A surface that mixes greasy side chains with acids poses a double problem: a binder must cover the nonpolar groups without burying charges that have no partner. This site on a eukaryotic thioredoxin-like protein is such a surface, with tryptophan, methionine and tyrosine set among carboxylates and histidines.

Target sequence: MSYVLQHLHNGWQVDQAILVEEDKAVVIRFGHDWDPQCMKMDEILYGIADKVKNFAVFYVVDISEVPDFNKMYELYDPCTVMFFYRNKHIMIDLGTGNNNKINWALEDKQEMIDIVETVYRGARKGRGLVISPKDYSTKYRY

Starting minibinder, 72 residues: MVTRRDLLNALRGYRAYYIMQYGEEPEFSFDDSDDADLDSLKAAAREAVDRYRDDKSVAGIRLKANLEALEQ

Folding the sequences together gives this model.
Amino acid sequence: MSYVLQHLHNGWQVDQAILVEEDKAVVIRFGHDWDPQCMKMDEILYGIADKVKNFAVFYVVDISEVPDFNKMYELYDPCTVMFFYRNKHIMIDLGTGNNNKINWALEDKQEMIDIVETVYRGARKGRGLVISPKDYSTKYRY
Amino acid sequence: MVTRRDLLNALRGYRAYYIMQYGEEPEFSFDDSDDADLDSLKAAAREAVDRYRDDKSVAGIRLKANLEALEQ
């Protein structure tokens, strides 16, 4: 089954995507479709979208087209993935020292499935911070 | 909704993918300016999709899907 990652084209669309979703985690990749790290991350997201569709929706945002969030979320890395649930930013402790986002391209589809599922289950219980099922501190010492 | 900018960025993405995969420029070109004309981008995308129709990469799928959405 083919799934094309849906683009959001302005700040209102981003706000609406985050606001209207009542029962799924909203996963947004910020960056550029042509950036090598974004392409690597999008391979992961594209490959898992159908498997997680019951509890997550994926969007992509071009940070030049939609600069509205750049300062707020410090979107200065080539690729950033953030998680939202019921209009709240959900933090995840990955062991890297940055709980606000994933700012590198993951290499394993199952790792991203596990992260998204962990975000969903914790956020659904009312948590604003979840603990990653895998510790990334040994690879990314930040 | 797919936009002109989505198609431009899909062309940029396929070119970048192709160079990374094969170490050379692909055999298509397009106006890479941010204000590139939609009809010219569609023409370049048709050429690229036709020339590389067997490419099953995500970059190729995205380019084809964006072109198809804009031609409906």

Every structure and binding outcome described here was computed, not measured at the bench.

At the start, the binder's first helix lay across target His7, His9, Trp34 and Met39, while its third helix reached target Asp33, Asp42, Glu43 and Tyr46. Each trial was built on and compared with the reference, the best design so far, initially the starting sequence.

In trial 1, the Met1→Pro/Gly60→Arg variant looked like a far worse binder than the reference in the prediction. Binder Met1 had made a backbone hydrogen bond to target His9, while Gly60, in helix 3, had no lasting contact. The variant could not be placed reliably. Proline restricts the backbone and arginine needs much more room than glycine, so either swap could have been responsible.

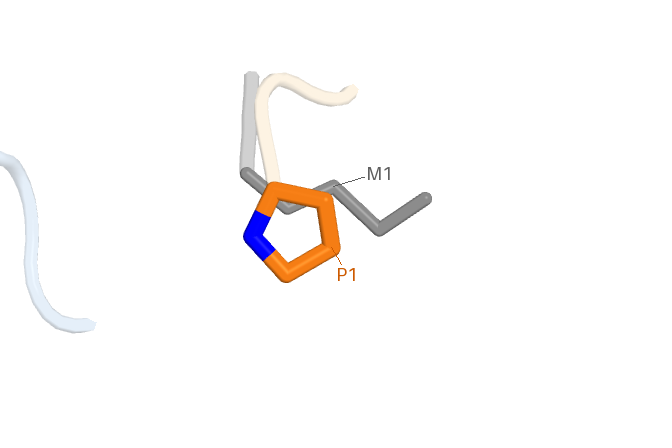
Met1→Pro is shown with the old side chain gray and the new one orange; target residues, blue in other close-ups, are too distant to appear. These views use one predicted model apiece and draw its polar contacts as dashes; the text goes by what most predictions agree on, which may be fewer bonds.

Once Arg12→Tyr/Tyr17→Phe was introduced in trial 2, predicted binding became much weaker. In helix 1, Arg12 had rested against target Trp34, and Tyr17 had grazed target Met39. No dependable binding arrangement emerged. Arginine can lay its flexible chain and charged tip along an indole ring, a fit that tyrosine may not have reproduced.

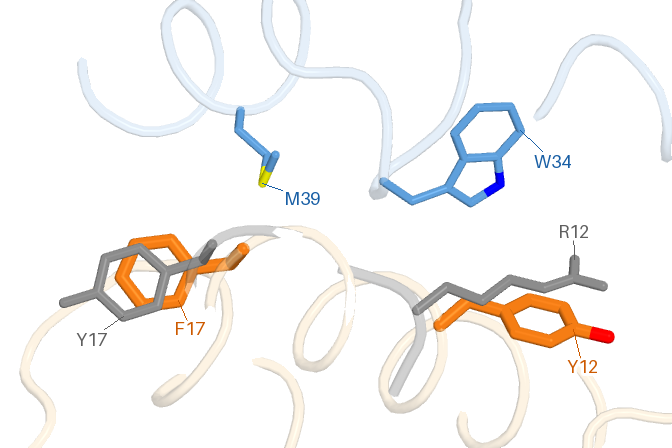
Arg12→Tyr/Tyr17→Phe is shown with target Trp34 and Met39.

In trial 3, Asn9→Asp/Met20→Ala greatly weakened modelled binding. Binder Asn9 had touched target Trp34 and hydrogen-bonded to Asp62, while Met20, farther along helix 1, covered target Pro36 and Met39. The variant's position was uncertain. Plausibly, aspartate set one acid against another, and alanine left a nonpolar patch uncovered.

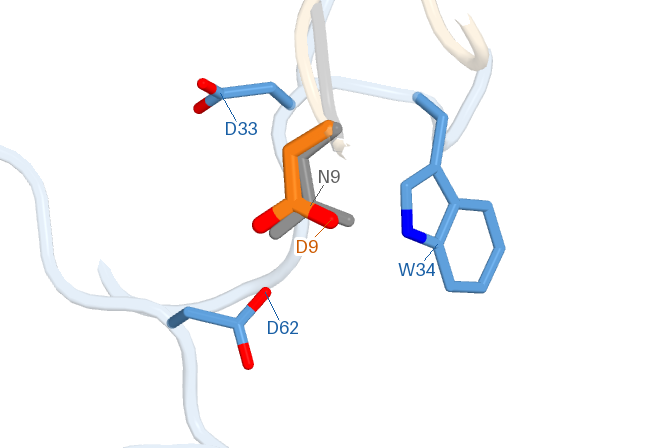
Asn9→Asp is overlaid on the earlier pose beside target Asp33, Trp34 and Asp62.

Taken as a pair, Arg5→Glu/Asn9→Asp in trial 4 appeared to disfavor predicted binding strongly. Binder Arg5 had lain against target Glu65, a helical turn from the bond between Asn9 and target Asp62. No convincing complex formed. Both swaps put negative charge near target carboxylates, making repulsion a reasonable inference.

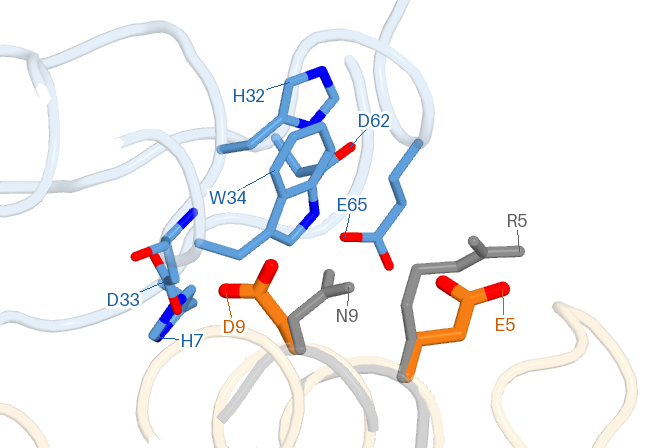
Arg5→Glu/Asn9→Asp is overlaid on the earlier pose near target Trp34, Asp62 and Glu65.

In trial 5, the Asn9→Ile/Ala16→Glu variant's computed affinity sank far below that of the reference. Its placement was unresolved. An isoleucine side chain cannot replace the hydrogen bond from Asn9 to target Asp62. Binder Ala16 had skimmed target Trp34 and Met39, a nonpolar setting that probably suited glutamate poorly.

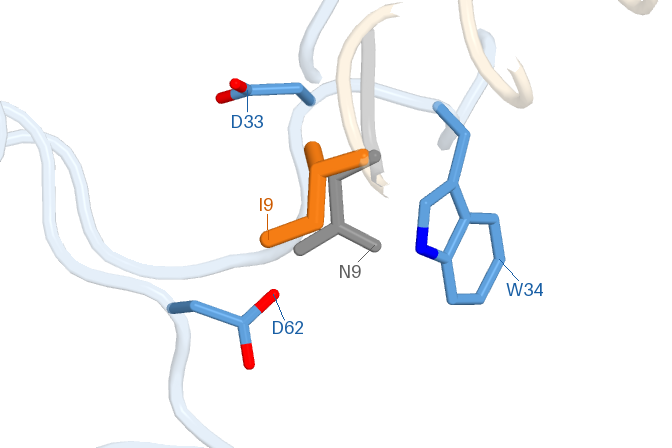
Asn9→Ile is overlaid on the earlier pose with target Asp33, Trp34 and Asp62.

Predicted binding after Asp6→Asn/Arg12→Met, in trial 6, was much weaker. Asp6, in helix 1, had touched target His7 and hydrogen-bonded to His9, although it sat near the like charge of Glu65. The variant had no trustworthy pose. Any relief from removing that charge was apparently outweighed, perhaps by altered contacts with the histidines or with target Trp34.

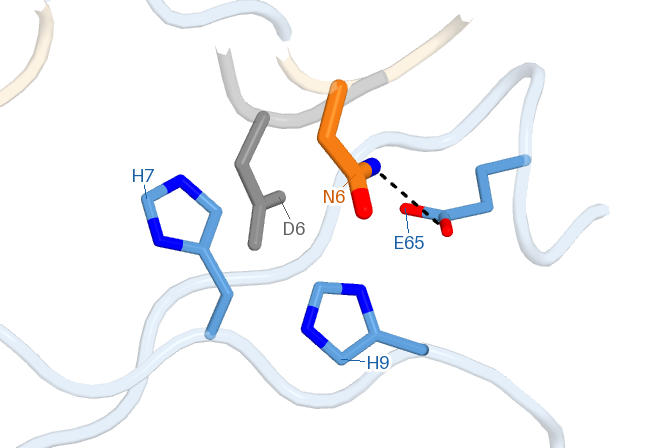
Asp6→Asn is shown with target His7, His9 and Glu65.

In trial 7, the Gly13→Trp/Tyr17→Phe variant was modelled as a far worse binder than the reference. Binder Gly13 had only brushed target Asp33, Trp34 and Met39. An indole there may have crowded helix 1 off the surface, but no reliable complex was available to separate this from the loss of the Tyr17 hydroxyl.

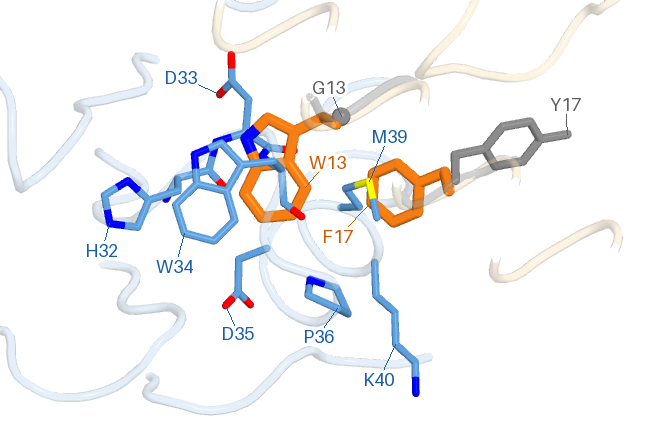
Gly13→Trp/Tyr17→Phe is overlaid on the earlier pose near target Asp33, Trp34, Pro36 and Met39.

Once Asp6→Glu/Leu8→Ile was introduced in trial 8, the design became a much weaker predicted binder, with no settled placement. Glutamate kept the charge of Asp6, but its extra methylene may have spoiled the geometry at target His9. Binder Leu8 had no persistent target contact, though branched isoleucine could have made helix 1 less stable.

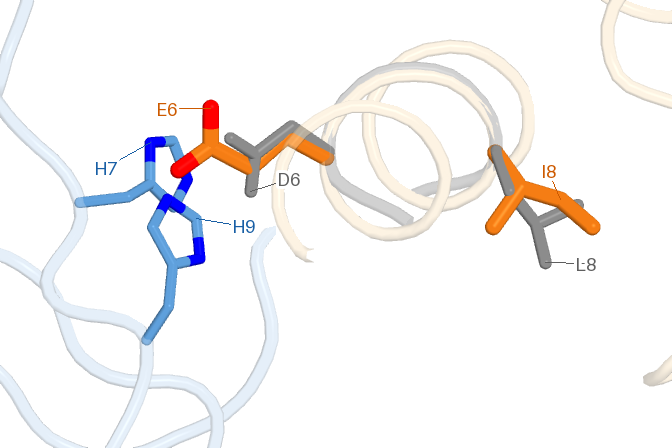
Asp6→Glu/Leu8→Ile is overlaid on the earlier pose beside target His7 and His9.

In trial 9, Asp6→Val/Arg12→Glu sharply weakened computed binding, and the binder's location was again unclear. Valine removed the polar group that had faced target His9, while glutamate reversed the charge beside target Trp34. Either could have been costly. The starting design remained the reference.

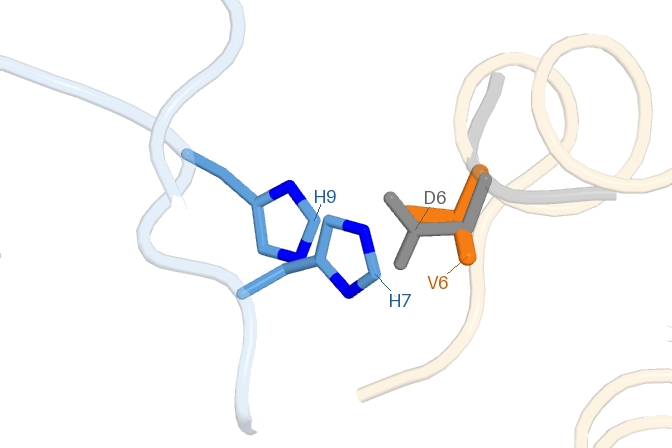
Asp6→Val is overlaid on the earlier pose with target His7 and His9.

Taken together, Ala59→Asn/Ile61→Leu in trial 10 appeared to favor predicted binding strongly. In helix 3, Ala59 had lacked a steady partner, whereas Asn59 lay against target Met39. Leu61 kept the contact that isoleucine had made with target Tyr46. Elsewhere, binder Val2, Ala16 and Val58 gained packing against target Tyr3, Met39 and Asp42, respectively. This suggested a closer seating of both helices, although neither swap could be credited alone. The variant became the reference.

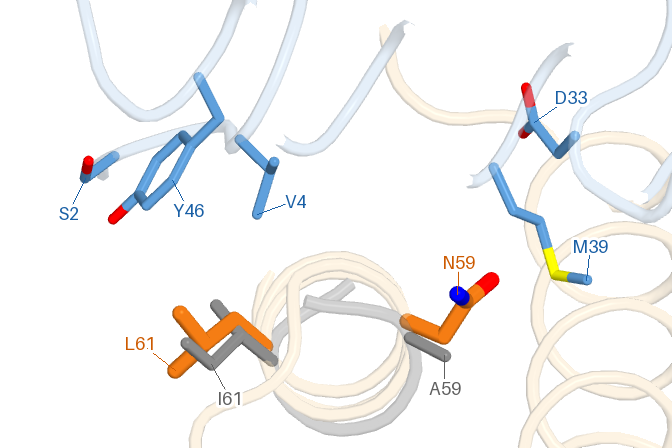
Ala59→Asn/Ile61→Leu is shown with target Asp33, Met39 and Tyr46.

In trial 11, the Asp6→Gln/Ala16→Ile variant's expected affinity fell far below that of the new reference. Gln6 preserved the hydrogen bond to target His9 but lost the packing against His7. Ile16 reached target Trp34 as well as Met39, and binder Tyr17 also settled against Met39. However, binder Thr3, Arg5 and Met20 lost their respective contacts with target His9, Glu65 and Met39. The larger side chains may have gained local contact at the expense of the fit along helix 1.

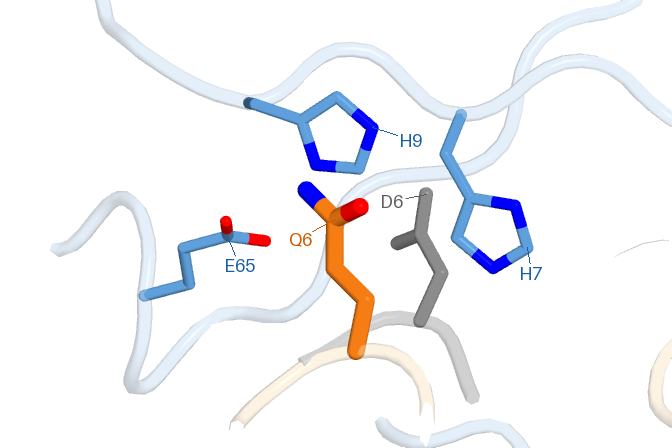
Asp6→Gln is shown with target His7, His9 and Glu65.

Modelled binding after Arg62→Gln/Ala65→Thr, in trial 12, was much weaker. Arg62, in helix 3, had formed salt bridges with target Asp33 and Asp42 despite the nearby positive charge of target Arg29. Gln62 retained only packing against target His7. Thr65 merely grazed target Val4, as alanine had grazed Ser2, and binder Thr3 and Asp6 lost packing against target His9. The missing salt bridges were the likeliest cause, though the pair did not isolate them.

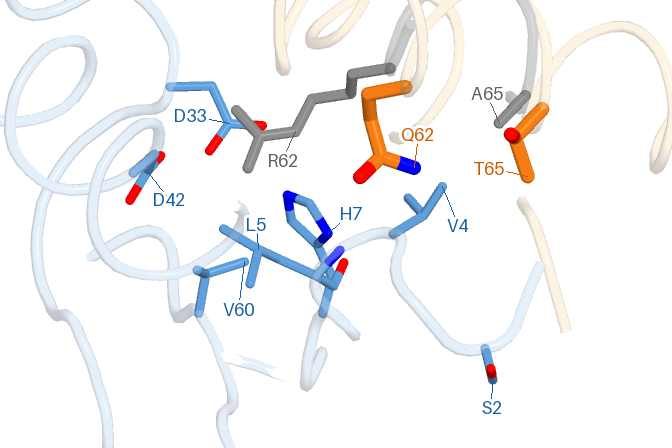
Arg62→Gln/Ala65→Thr is shown with target Ser2, Val4, His7, Asp33 and Asp42.

In trial 13, the Leu61→Val/Lys64→Arg variant looked like a better binder than the reference in the prediction. The smaller Val61 still met target Tyr46, and neither lysine nor arginine at binder position 64 held a lasting target contact. Binder Val2 lost its packing against target Tyr3. These contacts did not explain the gain. Both swaps were carried into the new reference.

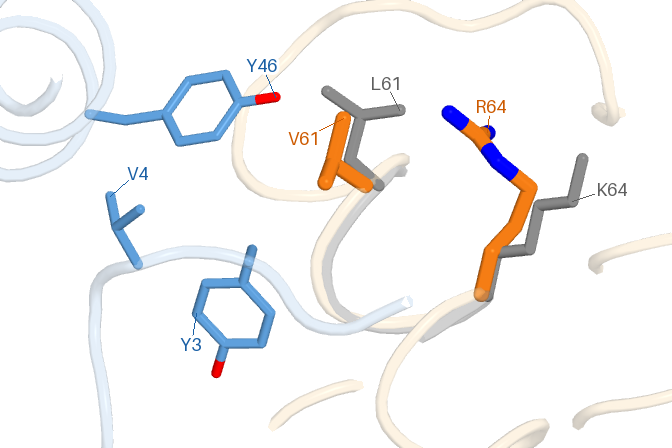
Leu61→Val/Lys64→Arg is shown with target Tyr3, Val4 and Tyr46.

Once Asp6→Thr/Val61→Ala was introduced in trial 14, computed binding became far weaker. Thr6 touched target His9 but lost both the hydrogen bond and the contact with His7. Ala61 no longer reached target Tyr46 and only brushed Val4. Binder Asn59 traded packing against target Met39 for a hydrogen bond to the Asp33 backbone, and binder Thr3 left His9. New contacts from binder Met1 to target His9 and from binder Ala16 to target Trp34 apparently did not compensate.

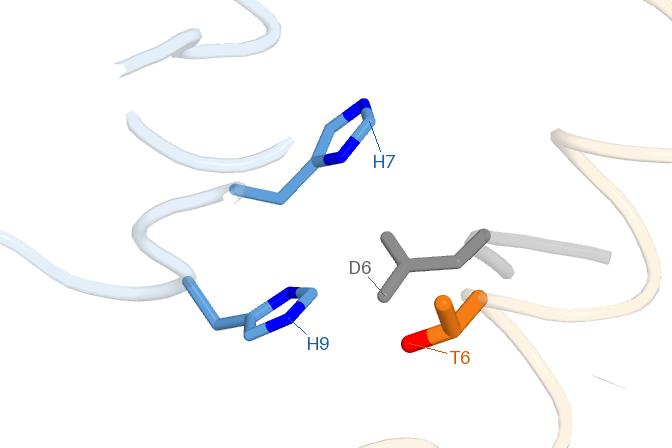
Asp6→Thr is shown with target His7 and His9.

In trial 15, Ala16→Val/Asn59→Gln greatly weakened predicted binding. Both original residues had rested against target Met39, but the variant adopted a different pose. Val16 met target Trp12, while Gln59 hydrogen-bonded to target Asp15 and Asn87 and lay against Leu19. Enlarging two side chains around the same methionine may have overfilled the original site.

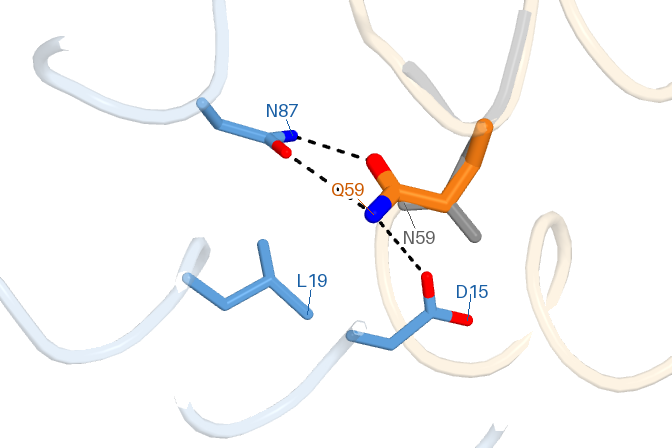
Asn59→Gln is shown with target Asp15, Leu19 and Asn87, the old binder overlaid on the new pose.

As a pair, Asn59→Arg/Val61→Ala in trial 16 appeared to disfavor modelled binding strongly. No credible pose was found. A long, charged arginine may have fitted poorly where asparagine met target Met39, and alanine was probably again too short for target Tyr46.

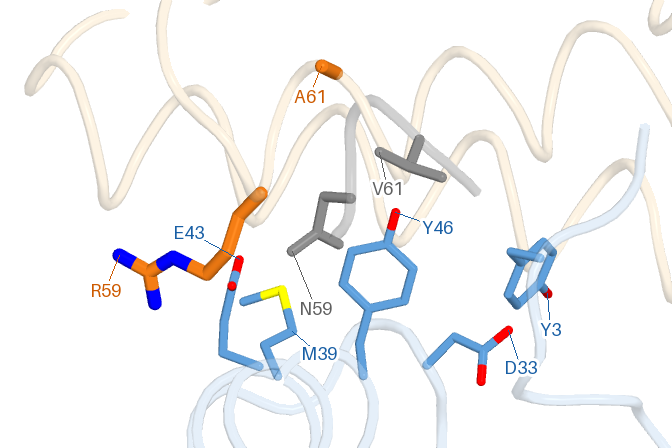
Asn59→Arg/Val61→Ala is overlaid on the earlier pose near target Asp33, Met39, Glu43 and Tyr46.

In trial 17, the Met1→Asn/Ser57→Phe variant's predicted affinity dropped far below that of the reference. Both binder positions lay in loops, with Met1 just reaching target His9 and Ser57 just reaching target Glu43. The variant could not be positioned with confidence. A bulky ring beside that carboxylate may have been unfavorable, but such faint contacts explained little.

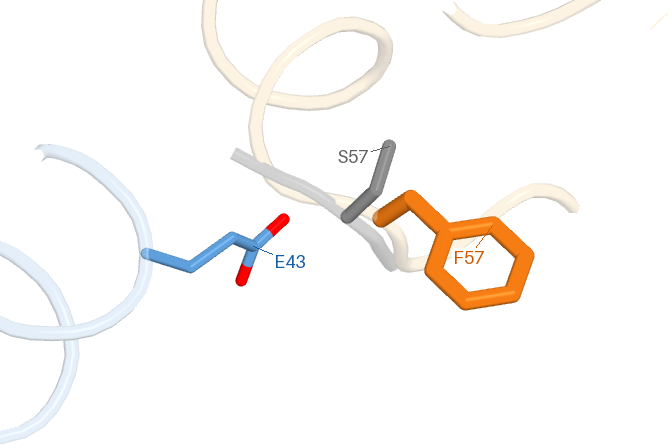
Ser57→Phe is overlaid on the earlier pose beside target Glu43.

The best design overall came from trial 13 and differed from the start by Ala59→Asn/Ile61→Val/Lys64→Arg, all in helix 3. It was predicted to bind far better than the starting design, with a confidently modelled interface.

Final sequence: MVTRRDLLNALRGYRAYYIMQYGEEPEFSFDDSDDADLDSLKAAAREAVDRYRDDKSVNGVRLRANLEALEQ

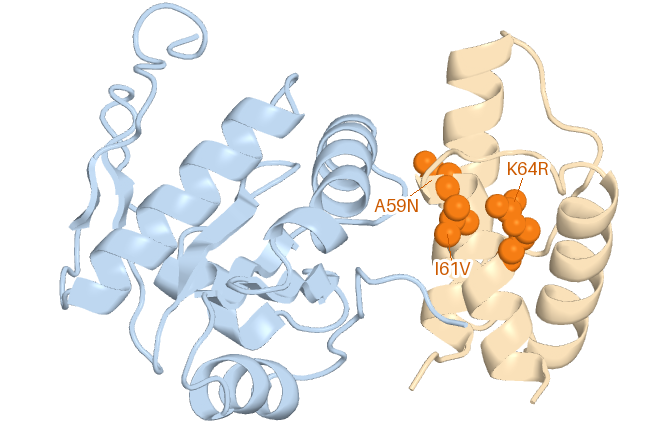
The final complex is shown with the target pale blue, the binder pale orange and the side chains that differ from the start as orange spheres.

Along binder helix 1, the predictions favored short polar side chains for hydrogen bonding: Asp6 at target His9, beside His7, and Asn9 at target Asp62. Around them, binder Arg5 met target Glu65, Arg12 lay on Trp34, small Ala16 and aromatic Tyr17 covered Met39, and Met20 covered Pro36. Along helix 3, they favored a compact Asn59 against target Met39, nonpolar Val58 and Val61 against target Tyr46, and a positive Arg62 bridging target Asp33 and Asp42.

Because all swaps came in pairs, preferences at single positions remained inferences. Within that limit, the predictions argued against replacing binder Asp6, Asn9, Arg12 or Arg62, adding acids to the contact face of helix 1, adding bulk at positions 13, 16 or 57, going larger than asparagine at 59, or trimming 61 to alanine.